# Reading an antibody interface with a receiver domain

The starting design is an antibody Fv set against the cyclic-phosphate processing Receiver domain-containing protein from Gammaproteobacteria.

Target: MQVYLDDERATPEGWVRVYWPDEAIALLQTGEVTRISLDHDLGDDARGTGYDVIVWIEEAVIARGFRPPQIAVHSANPAARLRMQAGIEAIARAWADRANRAG

Starting design: VH: QVQLVQSGAEVKKPGASVKVSCKASGYTFTDSFIHWVRQAPGQGLEWIGYILVQVSHTYYNQKFKNRVTMTRDTSTSTAYMELSRLRSEDTAVYYCARKPIGKQKPGESRTIWGQGTTLTVSS VL: DIQMTQSPSSLSASVGDRVTITCKASQSVSLRVNNYLNWYQQKPGKAPKLLIYAASSLESGVPSRFSGSGSGTDFTLTISPVQAEDFATYYCQQSLYFPVTFGAGTKLELK

Modelled complex:
């Protein structure tokens, strides 16, 4: 399953569209999401941003050994892109660290 | 406007199966999750799982994984939950609940529940 | 699984009172500044009705006498002033981690 988190842009062909972090997180928890592409600004910060999805994935990897999907960012907000890219790298490090601890 | 109407009460013997229906109206059926929740007499609420209607993707609480099947029929806007190998402790009211995907209109509820379906499992 | 512990299990109040119901999660149900904690009202013979989402946001059509607060593991529902139609059972619910779990409920009864 390929998941697209955005409140405005057209959904790429073959992708499942979600609008809010809680919707994306529900799908991620199934383990069936192979790719996810995230916007940051979703139009209501009380319901969260795309960054919240990245934070959830990192915690899930660390706490429960969740296998992360391939993660992309499609936000036009430059500061958000940098922060989200740093988060994606932190997820990759957490996943690698968990594999090393298995030994 | 938005409504979920469930099938009627069921009485079953242990070992049987039940299939509860949940007919949706007043919204685009495919733009939602349908969750199933049950409530035993005098007890709290227990989450069974969901179906993502658009792609028929399901996820079940591990407690029920080997006994529950959730399906839907987009031509009739109806979701179904089937529970097999019934036991007396499966006696409960079973609810479907819609959680929309997308932006809510002003004044629109984020979650709408069906009226419930009473299941009695007795020998 | 995340255990949700509600207190008290029941309470009595008069119309006009201020009541407070607490909910404690066995681990944090907050993500950054966002709380994945909902409150439901249920009357006898009826389906649950969403009152509060994201710990403190009112659902559409819910009176402002209902308010929610808290973060992390500790959450509070407040009803002030209690009205005759508020006598019901109240449930907290988390949705950050599967399985979705509910508190055992708090029954609010007329004194």
């Amino acid at each position: 399953m390929q998941v697209y988190l955005d409140d405005e842009r057209a959904t790429p062909e073959g992708w499942v569209r979600v609008y809010w972090p809680d919707e994306a997180i529900a799908l991620l928890q199934t383990g069936e999401v192979t790719r996810i592409s995230l916007d940051h600004d979703l139009g209501d910060d009380a319901r969260g941003t795309g960054y919240d999805v990245i934070v959830w994935i990192e915690e899930a990897v660390i706490a429960r050994g969740f296998r992360p999907p391939q993660i992309a960012v499609h936000s036009a907000n430059p500061a958000a892109r940098l922060r989200m890219q740093a988060g994606i790298e932190a997820i990759a490090r957490a996943w690698a660290d968990r594999a090393n601890r298995a030994g | 406007q938005v409504q979920l109407v469930q099938s009627g009460a069921e009485v079953k013997k242990p070992g049987a199966s039940v299939k509860v229906s949940c007919k949706a109206s007043g919204y685009t059926f495919t733009d939602s999750f349908i969750h199933w929740v049950r409530q035993a007499p005098g007890q709290g609420l227990e989450w069974i799982g969901y179906i993502l209607v658009q792609v028929s993707h399901t996820y079940y609480n591990q407690k029920f994984k080997n006994r529950v099947t959730m399906t839907r029929d987009t031509s009739t806007s109806t979701a179904y939950m089937e529970l097999s190998r019934l036991r007396s402790e499966d006696t409960a009211v079973y609810y479907c609940a819609r959680k929309p995907i997308g932006k809510q209109k002003p004044g629109e509820s984020r979650t709408i529940w069906g009226q419930g379906t009473t299941l009695t499992v007795s020998s | 699984d995340i255990q949700m512990t509600q207190s008290p299990s029941s309470l009595s109040a008069s119309v006009g009172d201020r009541v407070t119901i607490t909910c404690k999660a066995s681990q944090s149900v907050s993500l950054r500044v966002n709380n994945y904690l909902n409150w439901y009202q249920q009357k006898p013979g009826k389906a649950p009705k969403l009152l509060i989402y994201a710990a403190s946001s009112l659902e559409s059509g819910v009176p402002s006498r209902f308010s929610g607060s808290g973060s992390g593991t500790d959450f509070t529902l407040t009803i002030s002033p209690v009205q005759a139609e508020d006598f019901a059972t109240y449930y907290c619910q988390q949705s950050l981690y599967f399985p979705v779990t509910f508190g055992a409920g708090t029954k609010l009864e007329l004194k």

Numbering is sequential along each chain. Antibody residues are marked heavy or light; all others belong to the target.

Heavy CDR-H2 lies over target Val16, Leu27 and Thr30, while CDR-H3 follows the stretch from Tyr19 to Glu23 and reaches Asp7 and Arg47. Light CDR-L1 rests on the helix bearing Asp52 and Trp56, and CDR-L3 meets Ala26, Gln29, Trp56 and Arg64.

All structures and outcomes here are computed, not measured. Each step modifies the working design, the best so far, and is compared with it.

## Step 1: heavy Lys99 to Thr, heavy Lys103 to Trp

True or false: these substitutions weaken binding.

Prediction: True, it weakens. Heavy Lys99 and Lys103 give up salt bridges to target Asp22 and Asp7, respectively. The threonine finds no lasting partner, the tryptophan lies against Tyr19, Trp20 and Gly43, and heavy Gln104 loses its hydrogen bond to Arg47. The new packing apparently cannot replace these polar contacts. Neither substitution is kept.

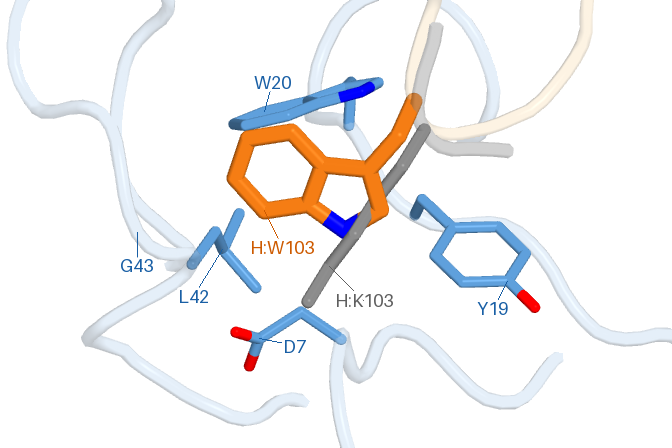
Heavy Lys103 to Trp (old side chain gray, new orange) with target Asp7, Tyr19, Trp20 and Gly43 (blue). The close-ups each come from a single predicted structure, whose polar contacts are dashed; the description keeps to bonds found in a majority of the models.

## Step 2: heavy Gln104 to Glu, light Arg32 to Trp

Is this pair likely to strengthen binding?

Prediction: No, it probably weakens it. The glutamate turns a hydrogen bond with target Arg47 into a salt bridge. The tryptophan, however, retains only Tyr51, losing Val55 and the Asp52 salt bridge, and heavy Lys103 releases Asp7. These losses may outweigh the gain, and the pair is dropped.

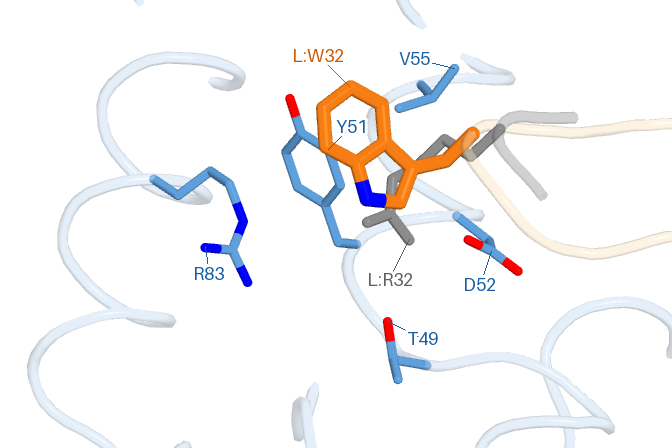
Light Arg32 to Trp with target Tyr51, Asp52 and Val55.

## Step 3: heavy Gly102 to Lys, light Tyr97 to Ser

Which way, if any, does binding move?

Prediction: Sharply downward. The glycine's backbone originally hydrogen-bonds to target Trp20 and Glu23, and the tyrosine contacts Trp56 and Arg64. The variant cannot be placed reliably, so its contacts offer no explanation. Both substitutions are discarded.

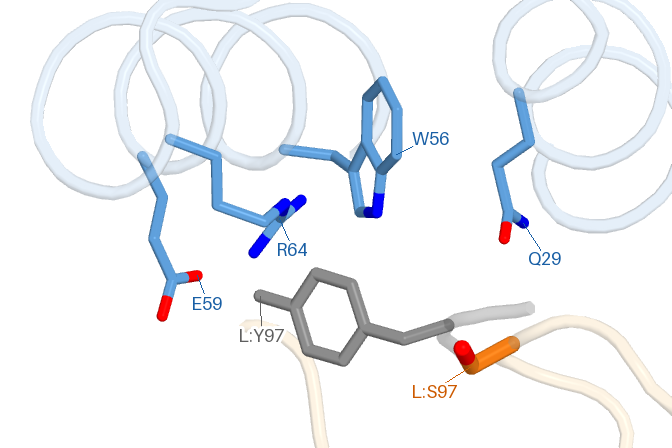
Light Tyr97 to Ser with target Trp56 and Arg64.

## Step 4: heavy Tyr59 to Gln

If the budget covers only improved binders, does this variant qualify?

Prediction: It doesn't; binding falls steeply. The tyrosine rests against target Thr30, whereas glutamine leaves the antibody's position uncertain. The ring may provide support that a flexible polar side chain cannot. Tyrosine stays.

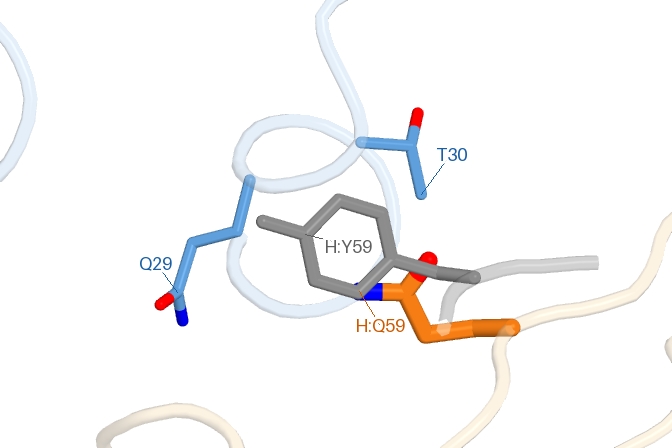
Heavy Tyr59 to Gln with target Gln29 and Thr30.

## Step 5: heavy Gln104 to Lys

True or false: this substitution makes a weaker binder.

Prediction: True, much weaker. Glutamine hydrogen-bonds to target Arg47, while lysine holds no stable contact. Repulsion is plausible, since heavy Arg110 already places a positive charge near Arg47. Glutamine stays.

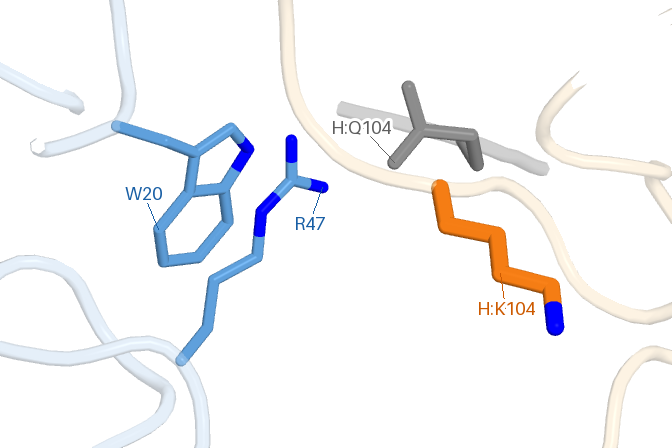
Heavy Gln104 to Lys with target Trp20 and Arg47.

## Step 6: light Asn34 to Gln, light Phe98 to Asn

Are these substitutions likely to strengthen binding?

Prediction: No, they probably weaken it greatly. Light Asn34 only grazes target Asp52 and the Asp45 to Gly48 loop, while light Phe98 sits on Ala26 and Gln29. Losing the ring may matter, but no dependable arrangement emerges and neither substitution is isolated. The working design stands.

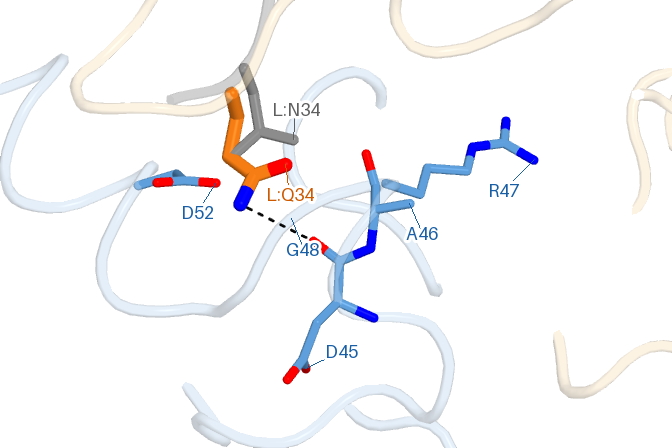
Light Asn34 to Gln with target Asp45, Arg47 and Asp52.

## Step 7: heavy Val55 to Ala

What is the direction of any change in binding?

Prediction: Upward; binding improves. Valine presses on target Val16, which alanine merely brushes. Heavy Phe33 and Tyr50 gain contact with Ala26, and heavy Tyr59 with Gln29, although heavy His57 loses its packing against Thr30 and Glu32. The smaller side chain may let its neighbors settle onto the helix. Alanine enters the working design.

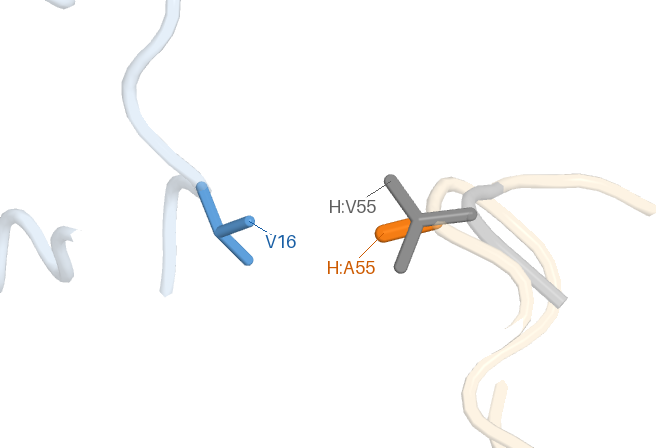
Heavy Val55 to Ala with target Val16.

## Step 8: heavy His57 to Val, light Phe98 to Tyr

Does this pair earn a place in a budget reserved for improvements?

Prediction: It does; binding goes up. Valine gives up histidine's hydrogen bond to target Glu32 but keeps Met1 and adds Leu27, both nonpolar partners. Tyrosine preserves the phenylalanine's contacts with Ala26 and Gln29, while heavy Lys103 loses a hydrogen bond to the Asp7 backbone. A better hydrophobic fit may explain the gain. Both substitutions carry forward.

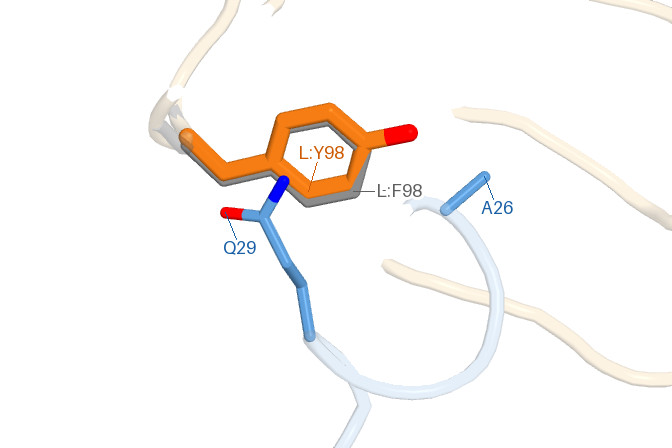
Light Phe98 to Tyr with target Ala26 and Gln29.

## Step 9: heavy Tyr59 to Arg, light Leu31 to Trp

True or false: this pair weakens binding.

Prediction: True, severely. The tyrosine covers target Gln29 and Thr30, and the leucine fits against Asp52, Val55 and Trp56. Ring loss or crowding by tryptophan could be responsible, but the variant's placement is too uncertain to tell. Neither is kept.

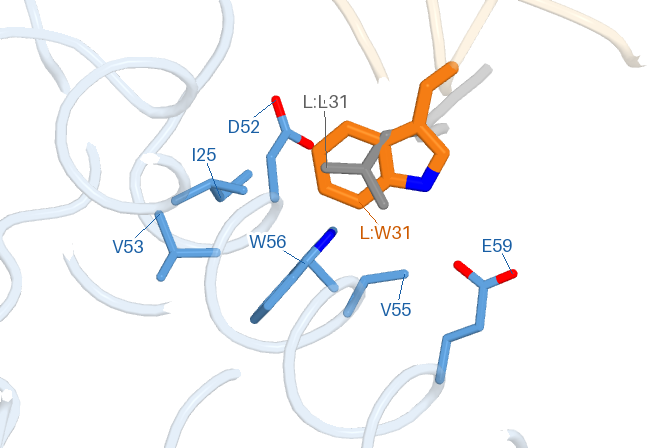
Light Leu31 to Trp with target Asp52, Val55 and Trp56.

## Step 10: heavy Tyr59 to Arg, heavy Ile101 to Met

Is stronger binding likely from this pair?

Prediction: No, it is probably weaker. Arginine retains target Gln29 and Thr30 and hydrogen-bonds to the Gln29 backbone; methionine adds Val18 to isoleucine's Tyr19 and Glu23. Yet backbone hydrogen bonds from heavy Gly102 to Glu23 and light Leu96 to Trp56 disappear, perhaps costing more than the additions repay. The pair is dropped.

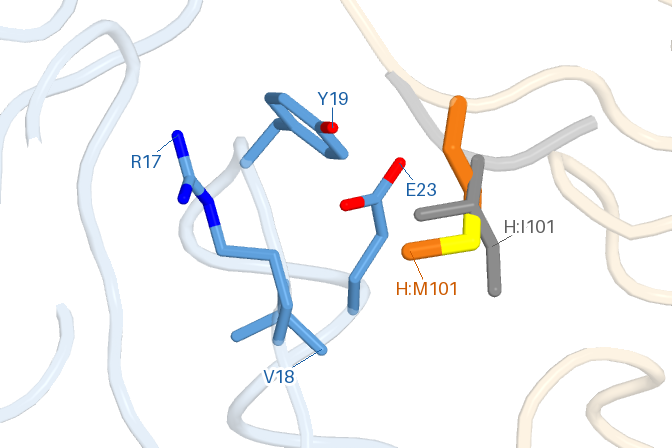
Heavy Ile101 to Met with target Val18, Tyr19 and Glu23.

## Step 11: light Tyr98 to Phe

In which direction, if any, does binding shift?

Prediction: No directional change. Either ring lies on target Ala26 and Gln29, with the same backbone hydrogen bond to Gln29. The hydroxyl seems dispensable, which points to heavy Val57 as the source of step 8's gain. Tyrosine stays.

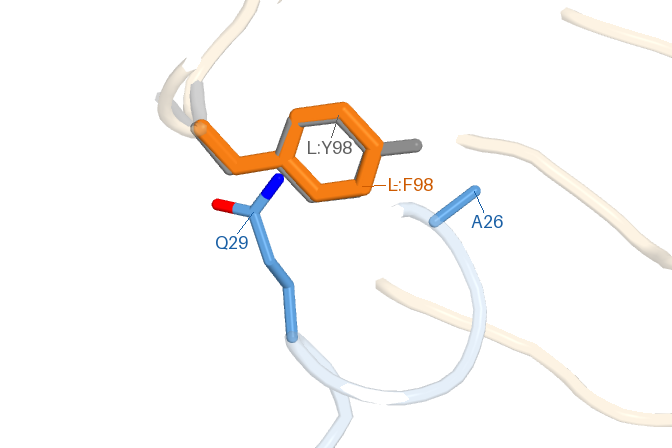
Light Tyr98 to Phe with target Ala26 and Gln29.

## Step 12: light Asn34 to Arg, light Tyr98 to Phe

With funds only for stronger binders, does this variant qualify?

Prediction: It doesn't; binding is essentially flat. Where asparagine skims the surface, arginine forms a salt bridge with target Asp52, hydrogen-bonds to the Asp45 backbone and lies along Arg47 and Gly48. Phenylalanine keeps tyrosine's contacts. The contacts do not explain the lack of gain, and the working design stands.

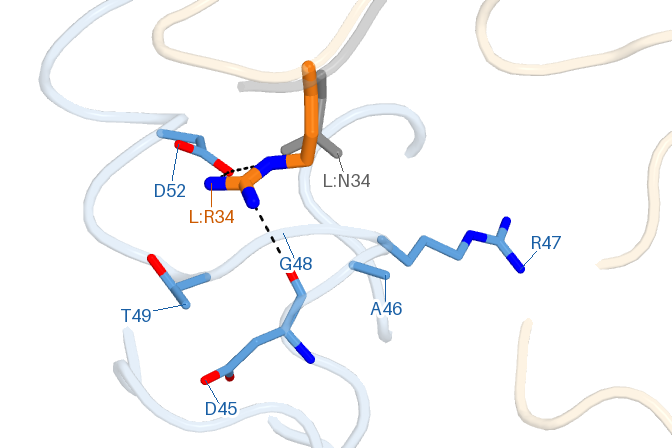
Light Asn34 to Arg with target Asp45, Arg47, Gly48 and Asp52.

## Step 13: heavy Tyr59 to Phe, light Tyr98 to Asn

True or false: these substitutions loosen binding.

Prediction: True, it weakens. Phenylalanine still covers target Gln29 and Thr30, while asparagine holds Gln29 but loses Ala26. Heavy Val57 trades Leu27 for Thr30, and heavy Lys103 gains polar bonds to Asp7. Reduced nonpolar packing is a plausible cause, though neither substitution is tested alone. Both are discarded.

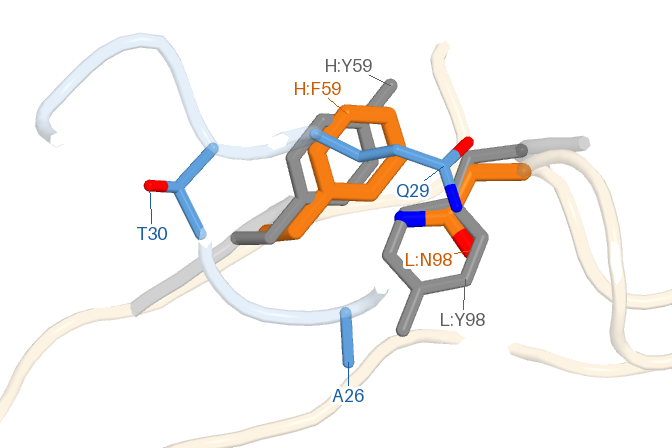
Light Tyr98 to Asn and heavy Tyr59 to Phe with target Ala26, Gln29 and Thr30.

## Step 14: heavy Ile101 to Arg

Is this substitution likely to strengthen binding?

Prediction: No, it probably weakens it. Arginine keeps target Tyr19 and Glu23 and adds hydrogen bonds to Arg17 and Trp20, with new salt bridges elsewhere. However, light Arg32 loses packing against Asp52, and heavy Gly102 again loses its bond to Glu23. As in step 10, a longer side chain may disturb the adjacent backbone. Isoleucine stays.

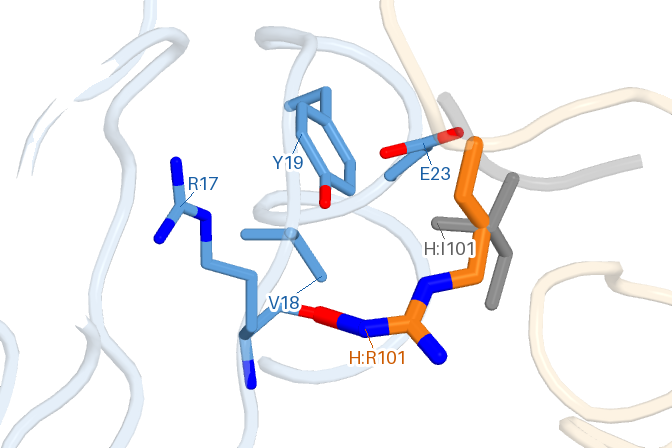
Heavy Ile101 to Arg with target Arg17, Tyr19 and Glu23.

## Step 15: heavy Leu52 to Met, light Tyr97 to Val

Does binding move up, down or not at all?

Prediction: Upward; binding improves. Methionine keeps leucine's contact with target Leu27 and also reaches Val16. Valine retains Arg64 but gives up Trp56. Spanning the hydrophobic patch may help, although the credit cannot be divided. Both join the working design.

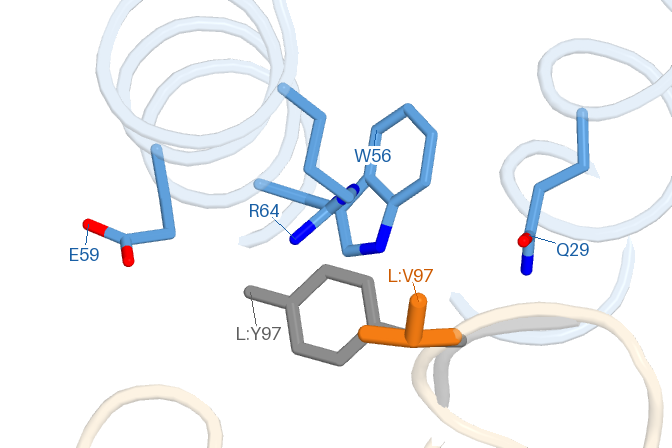
Light Tyr97 to Val with target Trp56 and Arg64.

## Step 16: heavy Thr58 to Ala, heavy Gly102 to Tyr

On a budget limited to improvements, does this pair qualify?

Prediction: It doesn't; binding drops sharply. Alanine loses threonine's faint contact with target Thr30. Tyrosine exchanges glycine's backbone bonds to Trp20 and Glu23 for a hydrogen bond to Thr11 and contact with Arg17. The antibody shifts, taking heavy Phe33 off Ala26 and Leu27, and heavy Met52 off Leu27. The glycine site probably lacks room for a ring. Neither is kept.

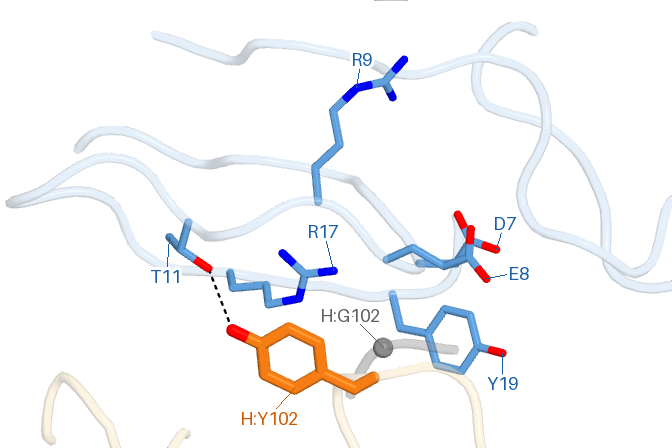
Heavy Gly102 to Tyr, the old binder overlaid on the new pose, with target Thr11 and Arg17.

## Step 17: light Tyr98 to Phe

True or false: in the current working design, this substitution weakens binding.

Prediction: False; binding barely shifts. Packing against target Ala26 and Gln29 persists, as does the backbone bond to Gln29, again suggesting the hydroxyl adds little. Tyrosine stays.

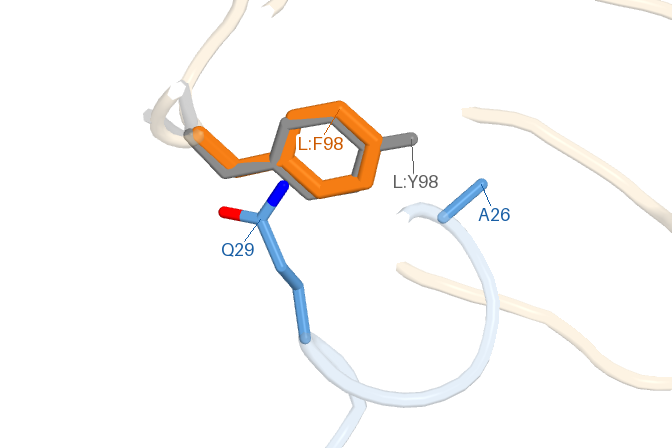
Light Tyr98 to Phe with target Ala26 and Gln29.

## The final design

The best design comes from step 15 and carries heavy Leu52 to Met, Val55 to Ala and His57 to Val, with light Tyr97 to Val and Phe98 to Tyr. It is predicted to bind far better than the starting design, through a confidently modelled interface.

Final design: VH: QVQLVQSGAEVKKPGASVKVSCKASGYTFTDSFIHWVRQAPGQGLEWIGYIMVQASVTYYNQKFKNRVTMTRDTSTSTAYMELSRLRSEDTAVYYCARKPIGKQKPGESRTIWGQGTTLTVSS VL: DIQMTQSPSSLSASVGDRVTITCKASQSVSLRVNNYLNWYQQKPGKAPKLLIYAASSLESGVPSRFSGSGSGTDFTLTISPVQAEDFATYYCQQSLVYPVTFGAGTKLELK

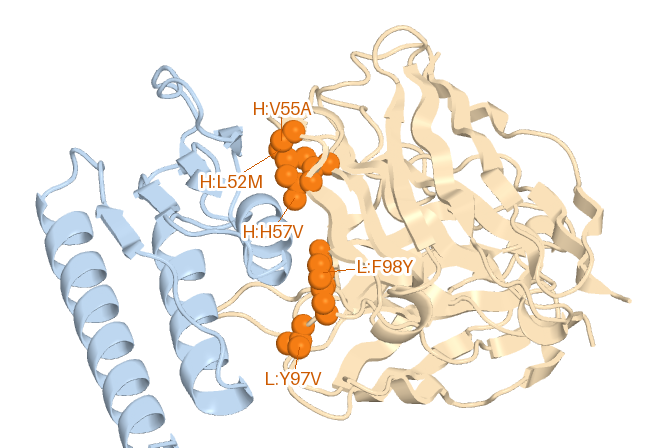
The final complex, target pale blue and binder pale orange, with side chains that differ from the start as orange spheres.

## What this target wants

The predictions favor nonpolar side chains over target Met1, Val16 and Leu27: small heavy Ala55, compact heavy Val57 and possibly flexible heavy Met52. Along Ala26, Gln29 and Thr30, they favor rings at heavy 59 and light 98, the latter accepting Phe or Tyr. Light 97 need not be aromatic.

The favored designs also keep heavy Ile101 and Gly102, with the glycine backbone bonded to Trp20 and Glu23. They pair heavy Lys99 with Asp22, heavy Lys103 with Asp7 and light Arg32 with Asp52, and fit light Leu31 against Val55 and Trp56. The evidence for those four positions, and for the glycine, comes from paired substitutions.

The predictions argue against lysine at heavy 104, longer side chains at heavy 101 and bulk at heavy 102, and against gaining side-chain contacts at the expense of the backbone hydrogen bond to target Glu23.